Side-chain changes in a nanobody against the SRC-1 SH2 domain

The target is the SH2 domain of the Caenorhabditis elegans tyrosine protein kinase SRC-1: WYAGKIPRNRAERLVLSSHLPKGTFLIREREADTREFALTIRDTDDQRNGGTVKHYKIKRLDHDQGYFITTRRTFRSLQELVRYYSDVPDGLCCQLTFPA

The starting binder is a nanobody: EVQLVESGGGVVQPGGSLRLSCAASGFTFSRHDMSWVRQAPGKGPEWVSSISNPDGTKLYADSVKGRFTISRDNSKNTLYLQMNSLRPEDTALYYCARDAIFEEDKPIEVSSQGTLVTVSS

Co-folded model of the target and the binder:
Amino acid sequence: WYAGKIPRNRAERLVLSSHLPKGTFLIREREADTREFALTIRDTDDQRNGGTVKHYKIKRLDHDQGYFITTRRTFRSLQELVRYYSDVPDGLCCQLTFPA
Amino acid sequence: EVQLVESGGGVVQPGGSLRLSCAASGFTFSRHDMSWVRQAPGKGPEWVSSISNPDGTKLYADSVKGRFTISRDNSKNTLYLQMNSLRPEDTALYYCARDAIFEEDKPIEVSSQGTLVTVSS
Repeated sequence: WYAGKIPRNRAERLVLSSHLPKGTFLIREREADTREFALTIRDTDDQRNGGTVKHYKIKRLDHDQGYFITTRRTFRSLQELVRYYSDVPDGLCCQLTFPA
Repeated sequence: EVQLVESGGGVVQPGGSLRLSCAASGFTFSRHDMSWVRQAPGKGPEWVSSISNPDGTKLYADSVKGRFTISRDNSKNTLYLQMNSLRPEDTALYYCARDAIFEEDKPIEVSSQGTLVTVSS
């Protein structure tokens, strides 16, 4: 699921590949700030503009103490973040279902 | 309907203190995370601080850590921000927000007018 430094539009194409389910996702490094990551998720069977992919910022805590997308929950690693949101959406558009 | 009303802003000298309040209504306040967001003139919205519902965990942006303290009083449906050691760069319109989530394409959505804090000599 870790795509590294790829353009945002490439990430969208990857998660929108045919035959992949809602919740197909990847994590990428943000181009503007290499200390931050982004979570790109396929968000629905709806193909309307602006409704098919979501991009969340994964913010970092000081001194590499963690990561978060919402202020409700922090994680020590990206692996723990992925594991958590694979079990429950908890404010995201849907659960993470399939690594792109 | 969800309503959030901020108050407590004003003009203060550098090094001064202010306490902001956010009165909440239209939802079960105690079941939601609450956040402070600010918008300086000519800049996009910036997350300041949050307090988690389940255990009261407090998070702060690096720029305010050690100077600002977030708190809440669930019996009064009120969120607070104590701001100490204020600096000119803290000048902004301050908003409270419910259940903030960080999206690339959208600023943190606010549904209120905010309260203006001006730090100048």

The site includes a basic cluster (target Arg8, Arg28 and Arg30), a strand (His55 to Lys57) and a loop (Phe68 to Arg72). The nanobody's CDR3 loop reaches across these regions, while residues in and around its other loops meet target Thr71 and Arg72. Numbering is sequential along each chain and follows no antibody scheme. All structures and binding effects here are computed, and only experiments could confirm them.

Problem. The starting sequence is the first working design. What happens when its CDR3 changes Phe102 to Ser and Glu103 to Val?

Solution. Predicted affinity falls sharply, and neither change is kept. Phe102 pairs its backbone with target Lys57 and Ile69 and nestles against Lys59, Phe68 and Thr71, while binder Glu103 rests on target Tyr56. The variant cannot be placed reliably. Losing the aromatic ring is a plausible cause, though the valine may share the blame.

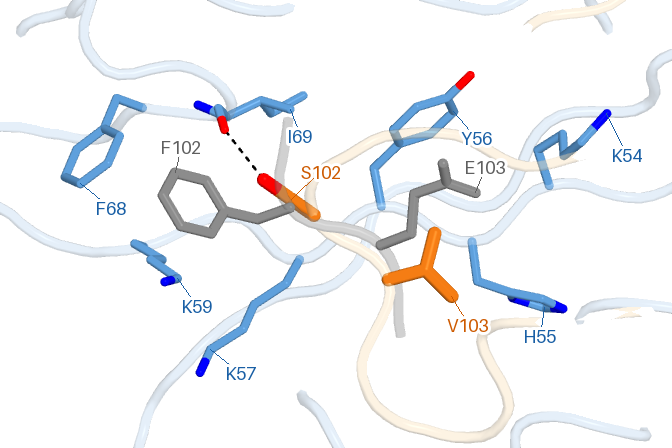
Phe102 to Ser and Glu103 to Val near target Tyr56, Lys57 and Phe68, with old side chains gray, new ones orange and target residues blue. These views use one predicted model apiece and draw its polar contacts as dashes; only those that persist from model to model count as bonds in the text.

Problem. How does the binder fare with Ser50 to Leu and Glu104 to Arg?

Solution. It is predicted to bind far worse, so the working design stands. Ser50 lies against target Thr71, and Glu104 forms salt bridges with the target's basic cluster. No dependable binding geometry emerges for the variant. Arginine would probably be repelled by the cluster, and leucine might crowd Thr71.

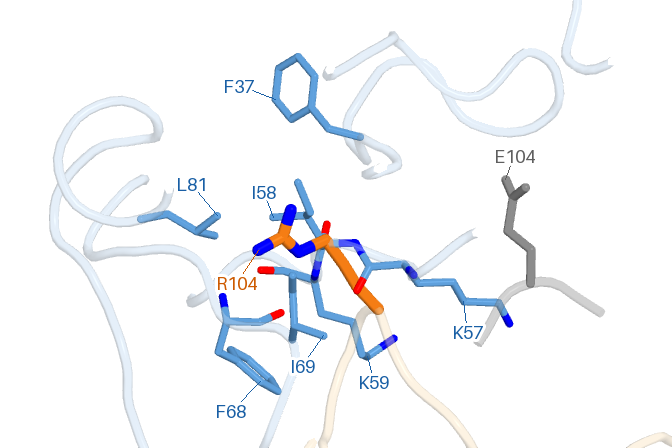
Glu104 to Arg, with the variant overlaid on the earlier design's pose and target residues including Lys57, Lys59 and Phe68.

Problem. What follows from changing Asp33 to Lys, at the end of the binder's CDR1?

Solution. This design is far inferior by the score and is dropped. Asp33 forms a salt bridge with target Arg72 and a hydrogen bond to its backbone. With lysine, the model finds no convincing complex, likely because a positive charge now faces another.

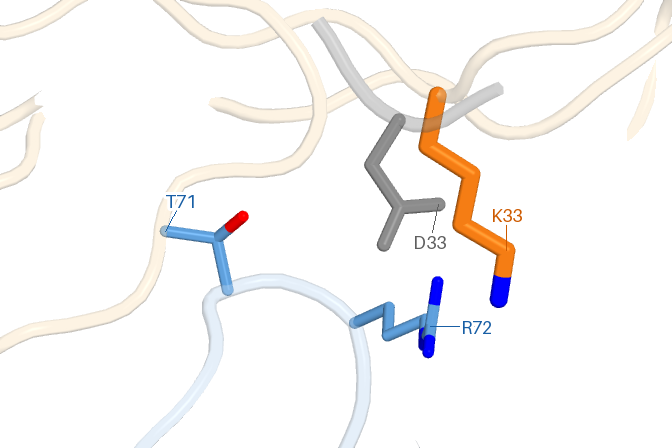
Asp33 to Lys beside target Thr71 and Arg72.

Problem. Suppose the binder takes Asp33 to Asn and Glu104 to Asp. How does it compare?

Solution. Predicted affinity falls steeply, and both changes are discarded. The variant's placement is too uncertain to read contacts from. Asparagine removes the charge facing target Arg72, and aspartate shortens the reach toward the basic cluster. Either could account for the loss.

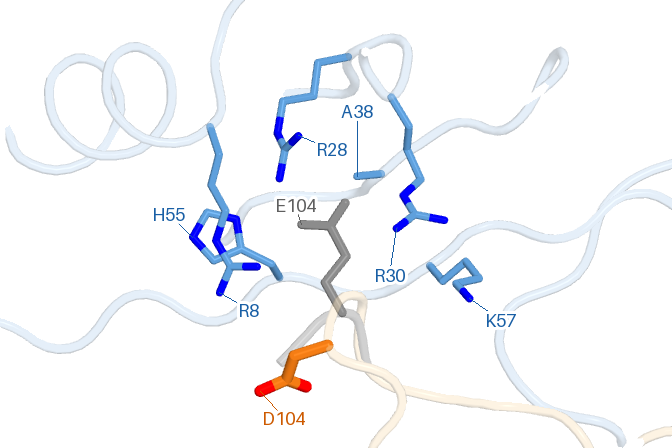
Glu104 to Asp with target Arg8, Arg28, Arg30 and His55.

Problem. What is the effect of Asn53 to Ala in the binder's CDR2, together with Glu103 to Tyr?

Solution. The variant is predicted to bind better and becomes the working design. Position 53 has no lasting target contact before or after. Tyr103 lies against target Tyr56 as the glutamate did, while binder Phe102 loses its packing against target Ile69. An aromatic ring may suit Tyr56 better than a carboxylate, but the two changes cannot be credited separately.

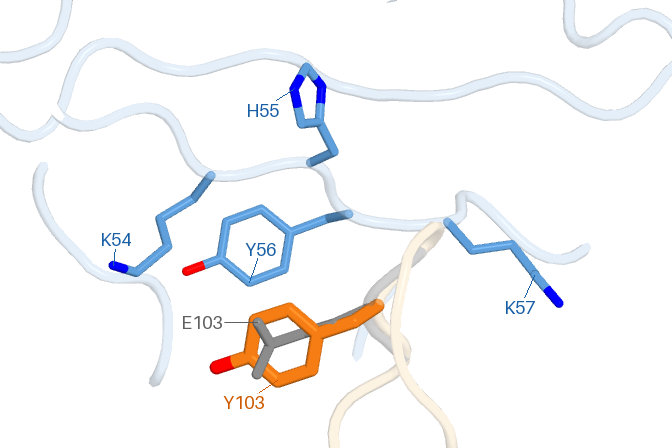
Glu103 to Tyr alongside target Lys54 to Lys57.

Problem. Binder position 35 lies in the framework just beyond CDR1. What does Ser35 to Glu do?

Solution. Predicted affinity rises, and Glu35 joins the working design. Serine only grazes target Thr71, whereas glutamate packs against it and makes a hydrogen bond. The longer reach seems to outweigh the loss of a salt bridge between binder Asp105 and target Arg8.

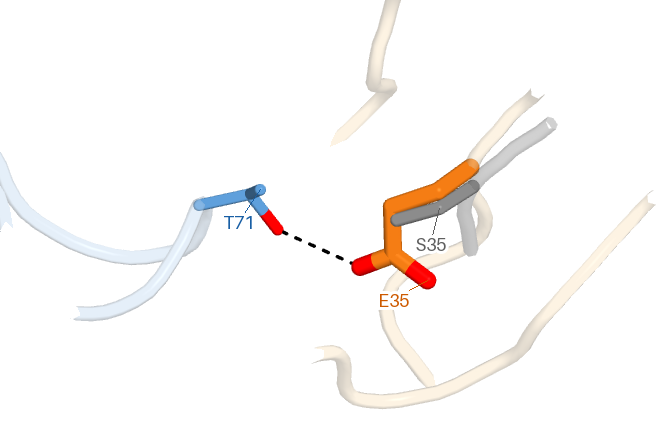
Ser35 to Glu next to target Thr71.

Problem. How does Pro54 to Gly in the binder's CDR2 turn out?

Solution. By the score it is far inferior, so proline stays. Pro54 leans on target Arg72, and glycine keeps no stable contact, although binder Asp33 gains a hydrogen bond to the Arg72 backbone. Glycine probably costs both contact surface and loop rigidity.

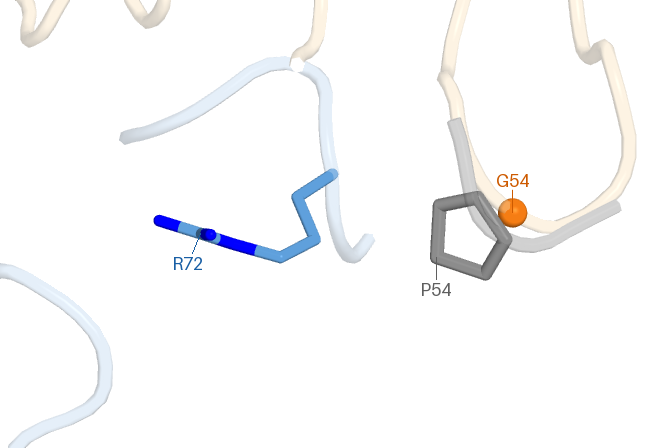
Pro54 to Gly next to target Arg72.

Problem. What if the binder changes Asp33 to Ala and returns Glu35 to Ser?

Solution. It is predicted to bind much worse, and the working design is unchanged. Ala33 touches target Thr71 but gives up the salt bridge to Arg72, which also loses its contact with binder Pro54. Ser35 lacks glutamate's hydrogen bond to Thr71. New bonds from binder Ala100 and Asp105 to the target apparently cannot offset these combined losses.

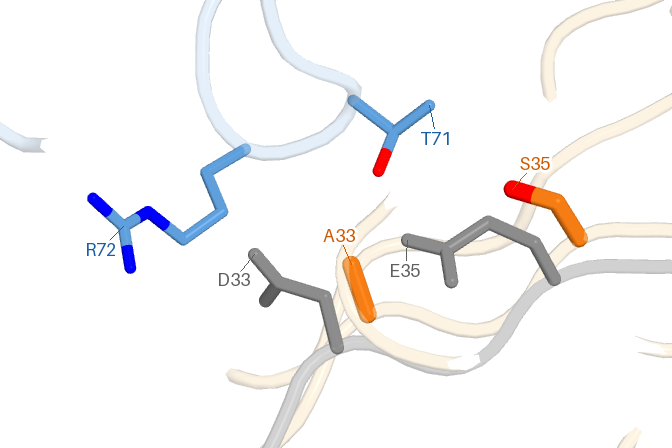
Asp33 to Ala and Glu35 to Ser with target Thr71 and Arg72.

Problem. Now pair Glu35 to Ser with Ala100 to Thr in the binder's CDR3. What results?

Solution. This design is superior by the score and takes over as the working design. Position 35 loses its hold on target Thr71, but Thr100 packs against that residue and shares a backbone hydrogen bond with it, where alanine only brushed the loop. Binder Asp33 also regains its bond to the target Arg72 backbone. Only Thr100 distinguishes this sequence from the earlier working design with Ser35, Ala53 and Tyr103, so the gain over that design belongs to threonine. Its branched side chain may seat CDR3 more snugly.

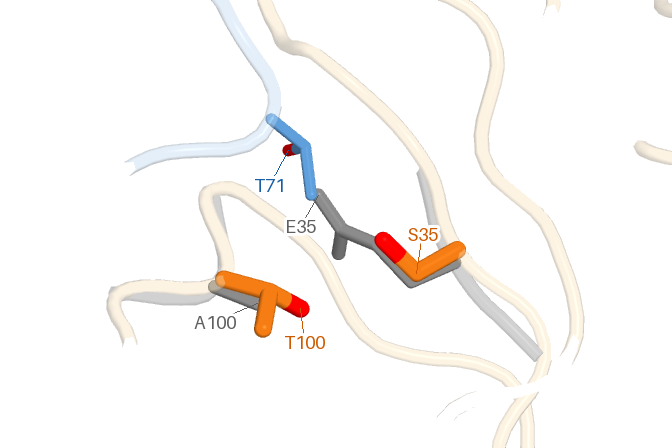
Ala100 to Thr and Glu35 to Ser around target Thr71.

Problem. How do Asp33 to Ala and Tyr103 to Arg affect the binder?

Solution. Predicted affinity falls a long way, and neither is retained. Ala33 again trades the bonds to target Arg72 for a contact with Thr71, and binder Arg31 and Pro54 let go of Arg72 too. Arg103 keeps touching target Tyr56 and reaches Lys54, which has the same charge. The loosened grip on Arg72 is a likely cause, though the new arginine may contribute.

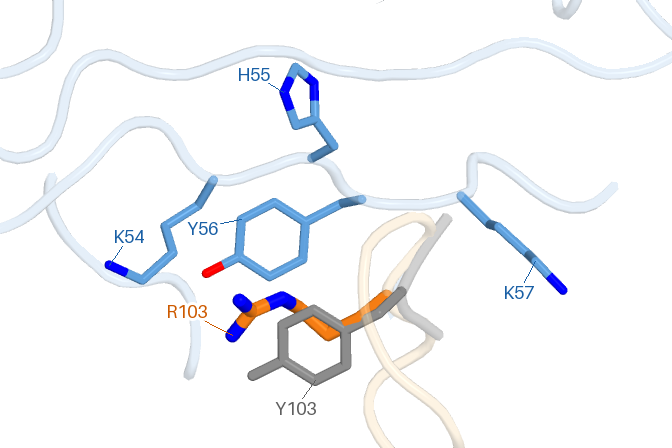
Tyr103 to Arg near target Lys54 and Tyr56.

Problem. Within the binder's CDR3, what comes of Ile101 to Thr and Tyr103 to Asn?

Solution. The pair is far inferior by the score and is set aside. Thr101 still meets target Tyr56 and Thr70 but no longer reaches Gly91, and Asn103 remains against Tyr56. Both replacements are smaller and more polar, which suggests poorer hydrophobic cover around that tyrosine.

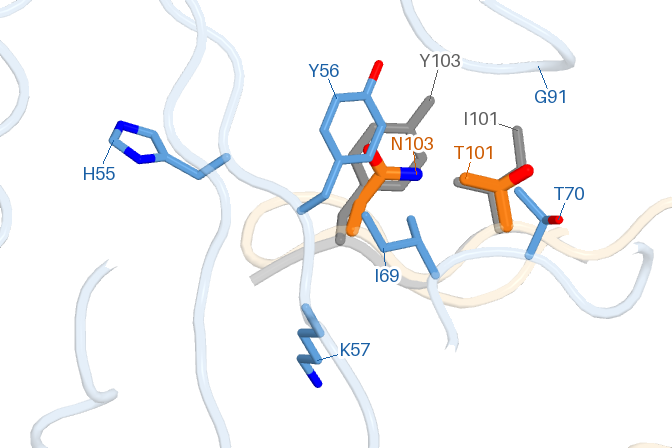
Ile101 to Thr and Tyr103 to Asn with target Tyr56, Thr70 and Gly91.

Problem. What happens with binder Asp33 to Glu alone?

Solution. The design is predicted to bind far worse, so aspartate remains. Glu33 still touches target Arg72 and bonds to its backbone, and it adds a hydrogen bond to Thr71. However, the salt bridge disappears, as do the contacts of binder Arg31 and Pro54 with Arg72. The position appears to need aspartate's length as well as its charge.

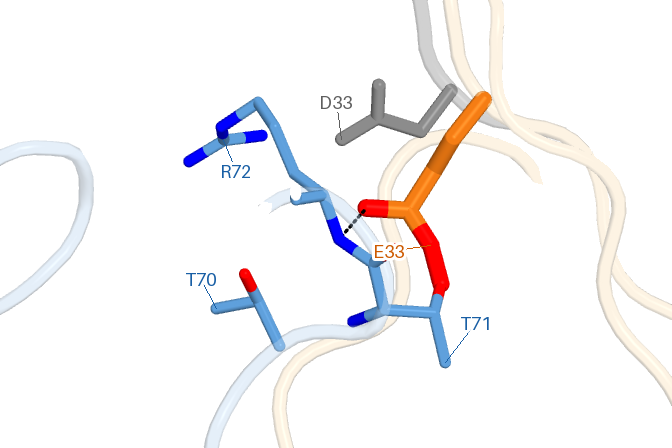
Asp33 to Glu beside target Thr70, Thr71 and Arg72.

Problem. How does the binder respond to Asp105 to Tyr in CDR3?

Solution. There is a large fall in predicted affinity, and Asp105 is kept. Aspartate makes only glancing contact with target Arg8 and His55, whereas tyrosine lies against Arg8. The contacts alone do not explain the result, but negative charge near the basic cluster may help even without a stable salt bridge.

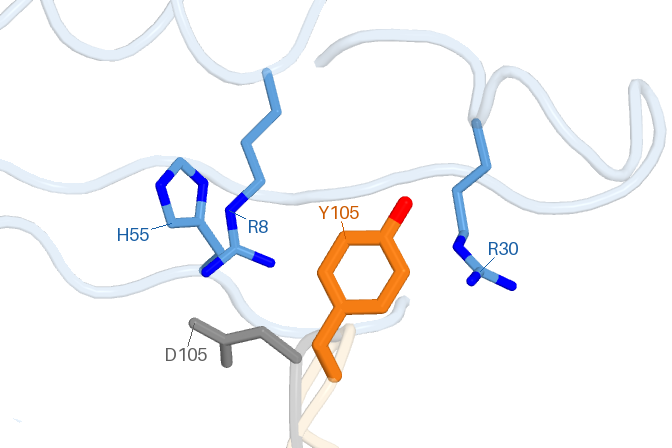
Asp105 to Tyr near target Arg8, Arg30 and His55.

Problem. What does Ser52 to Trp do in the binder's CDR2?

Solution. It is inferior by the score and is not adopted. Both side chains touch target Arg72, but with tryptophan, binder Pro54 no longer does. The bulky ring may displace its neighbor without supplying a compensating bond.

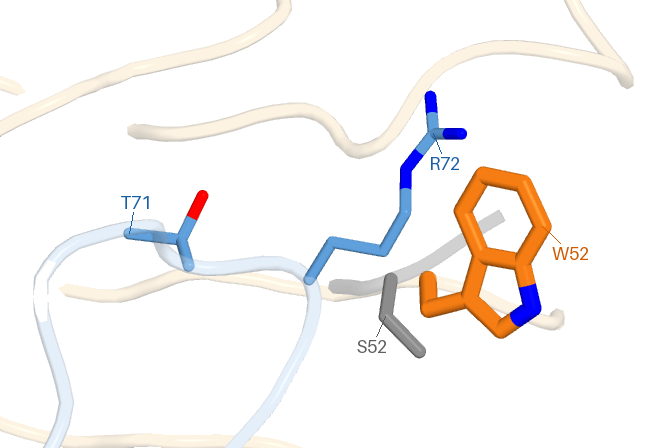
Ser52 to Trp with target Thr71 and Arg72.

Problem. At the same binder position, how does Ser52 to Gln compare?

Solution. Predicted affinity is about level, and the working design keeps serine. Gln52 stays against target Arg72 and adds hydrogen bonds to the backbone of Thr71 and Arg72. Meanwhile binder Pro54 loses Arg72, and the hydrogen bond from Asp33 shifts from Arg72 to Thr71. Gains and losses seem to cancel.

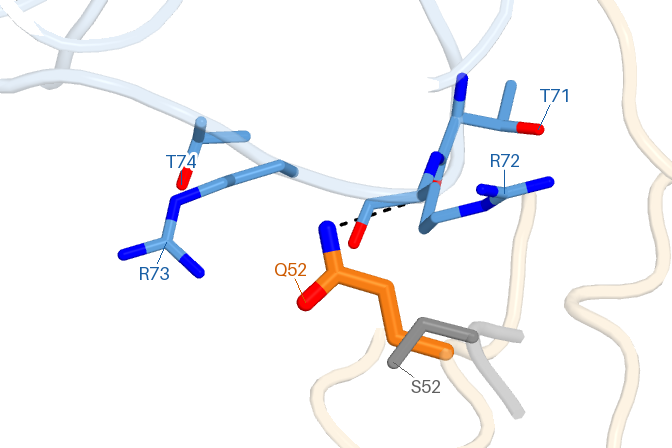
Ser52 to Gln alongside target Thr71 to Thr74.

Problem. What is the outcome of Asp33 to Lys with Phe102 to Leu in the binder?

Solution. This design is predicted to bind much worse and is rejected. It has no trustworthy modelled complex. Lysine reverses the charge facing target Arg72, a change already very costly alone. Leucine may fit target Lys59, Phe68 and Thr71 less well than phenylalanine, but its own effect is unresolved.

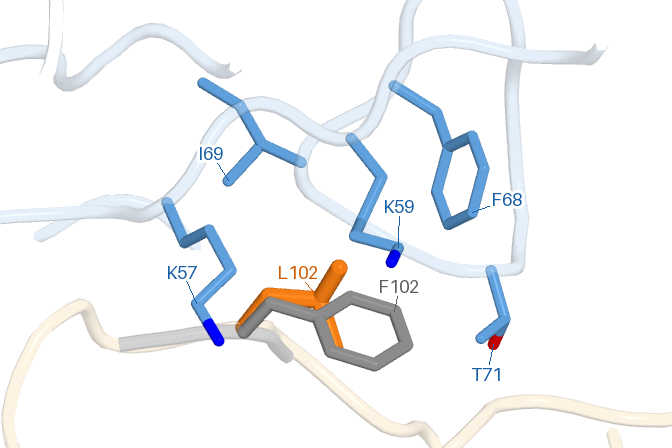
Phe102 to Leu among target Lys57, Lys59, Phe68, Ile69 and Thr71.

The best design overall carries Asn53 to Ala, Ala100 to Thr and Glu103 to Tyr. It is predicted to bind far better than the start, with a confidently modelled interface.

Its sequence is: EVQLVESGGGVVQPGGSLRLSCAASGFTFSRHDMSWVRQAPGKGPEWVSSISAPDGTKLYADSVKGRFTISRDNSKNTLYLQMNSLRPEDTALYYCARDTIFYEDKPIEVSSQGTLVTVSS

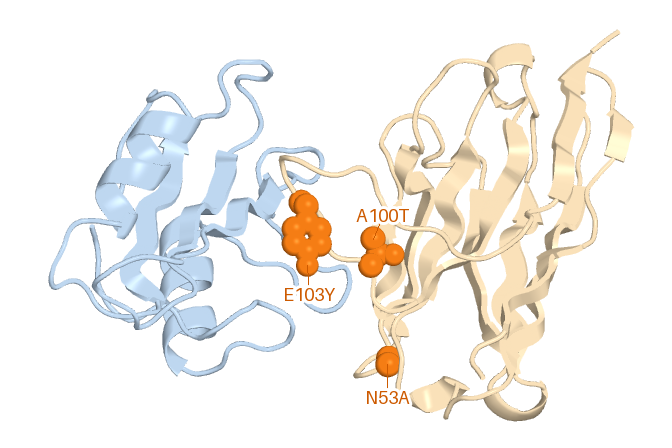
The final complex, with the target pale blue, the binder pale orange and side chains that differ from the start as orange spheres.

The predictions favor acidic binder residues facing the target's arginines: Asp33 at Arg72, Glu104 at the basic cluster and Asp105 nearby. Every design that replaces one of these fares much worse, even with glutamate at 33. Around target Arg72 they also favor binder Pro54, with serine or glutamine at 52. Target Thr71 rewards a closer partner, either Glu35 or, better, Thr100, though the two together are untested.

Across the middle of the site, the favored binder has large hydrophobic or aromatic side chains: Ile101 and Tyr103 against target Tyr56, and Phe102 against target Lys59 and Phe68. That evidence comes from paired changes and is less specific. The predictions argue against shrinking this group to small polar residues, placing positive charge opposite the arginines, or using glycine at 54 or tryptophan at 52.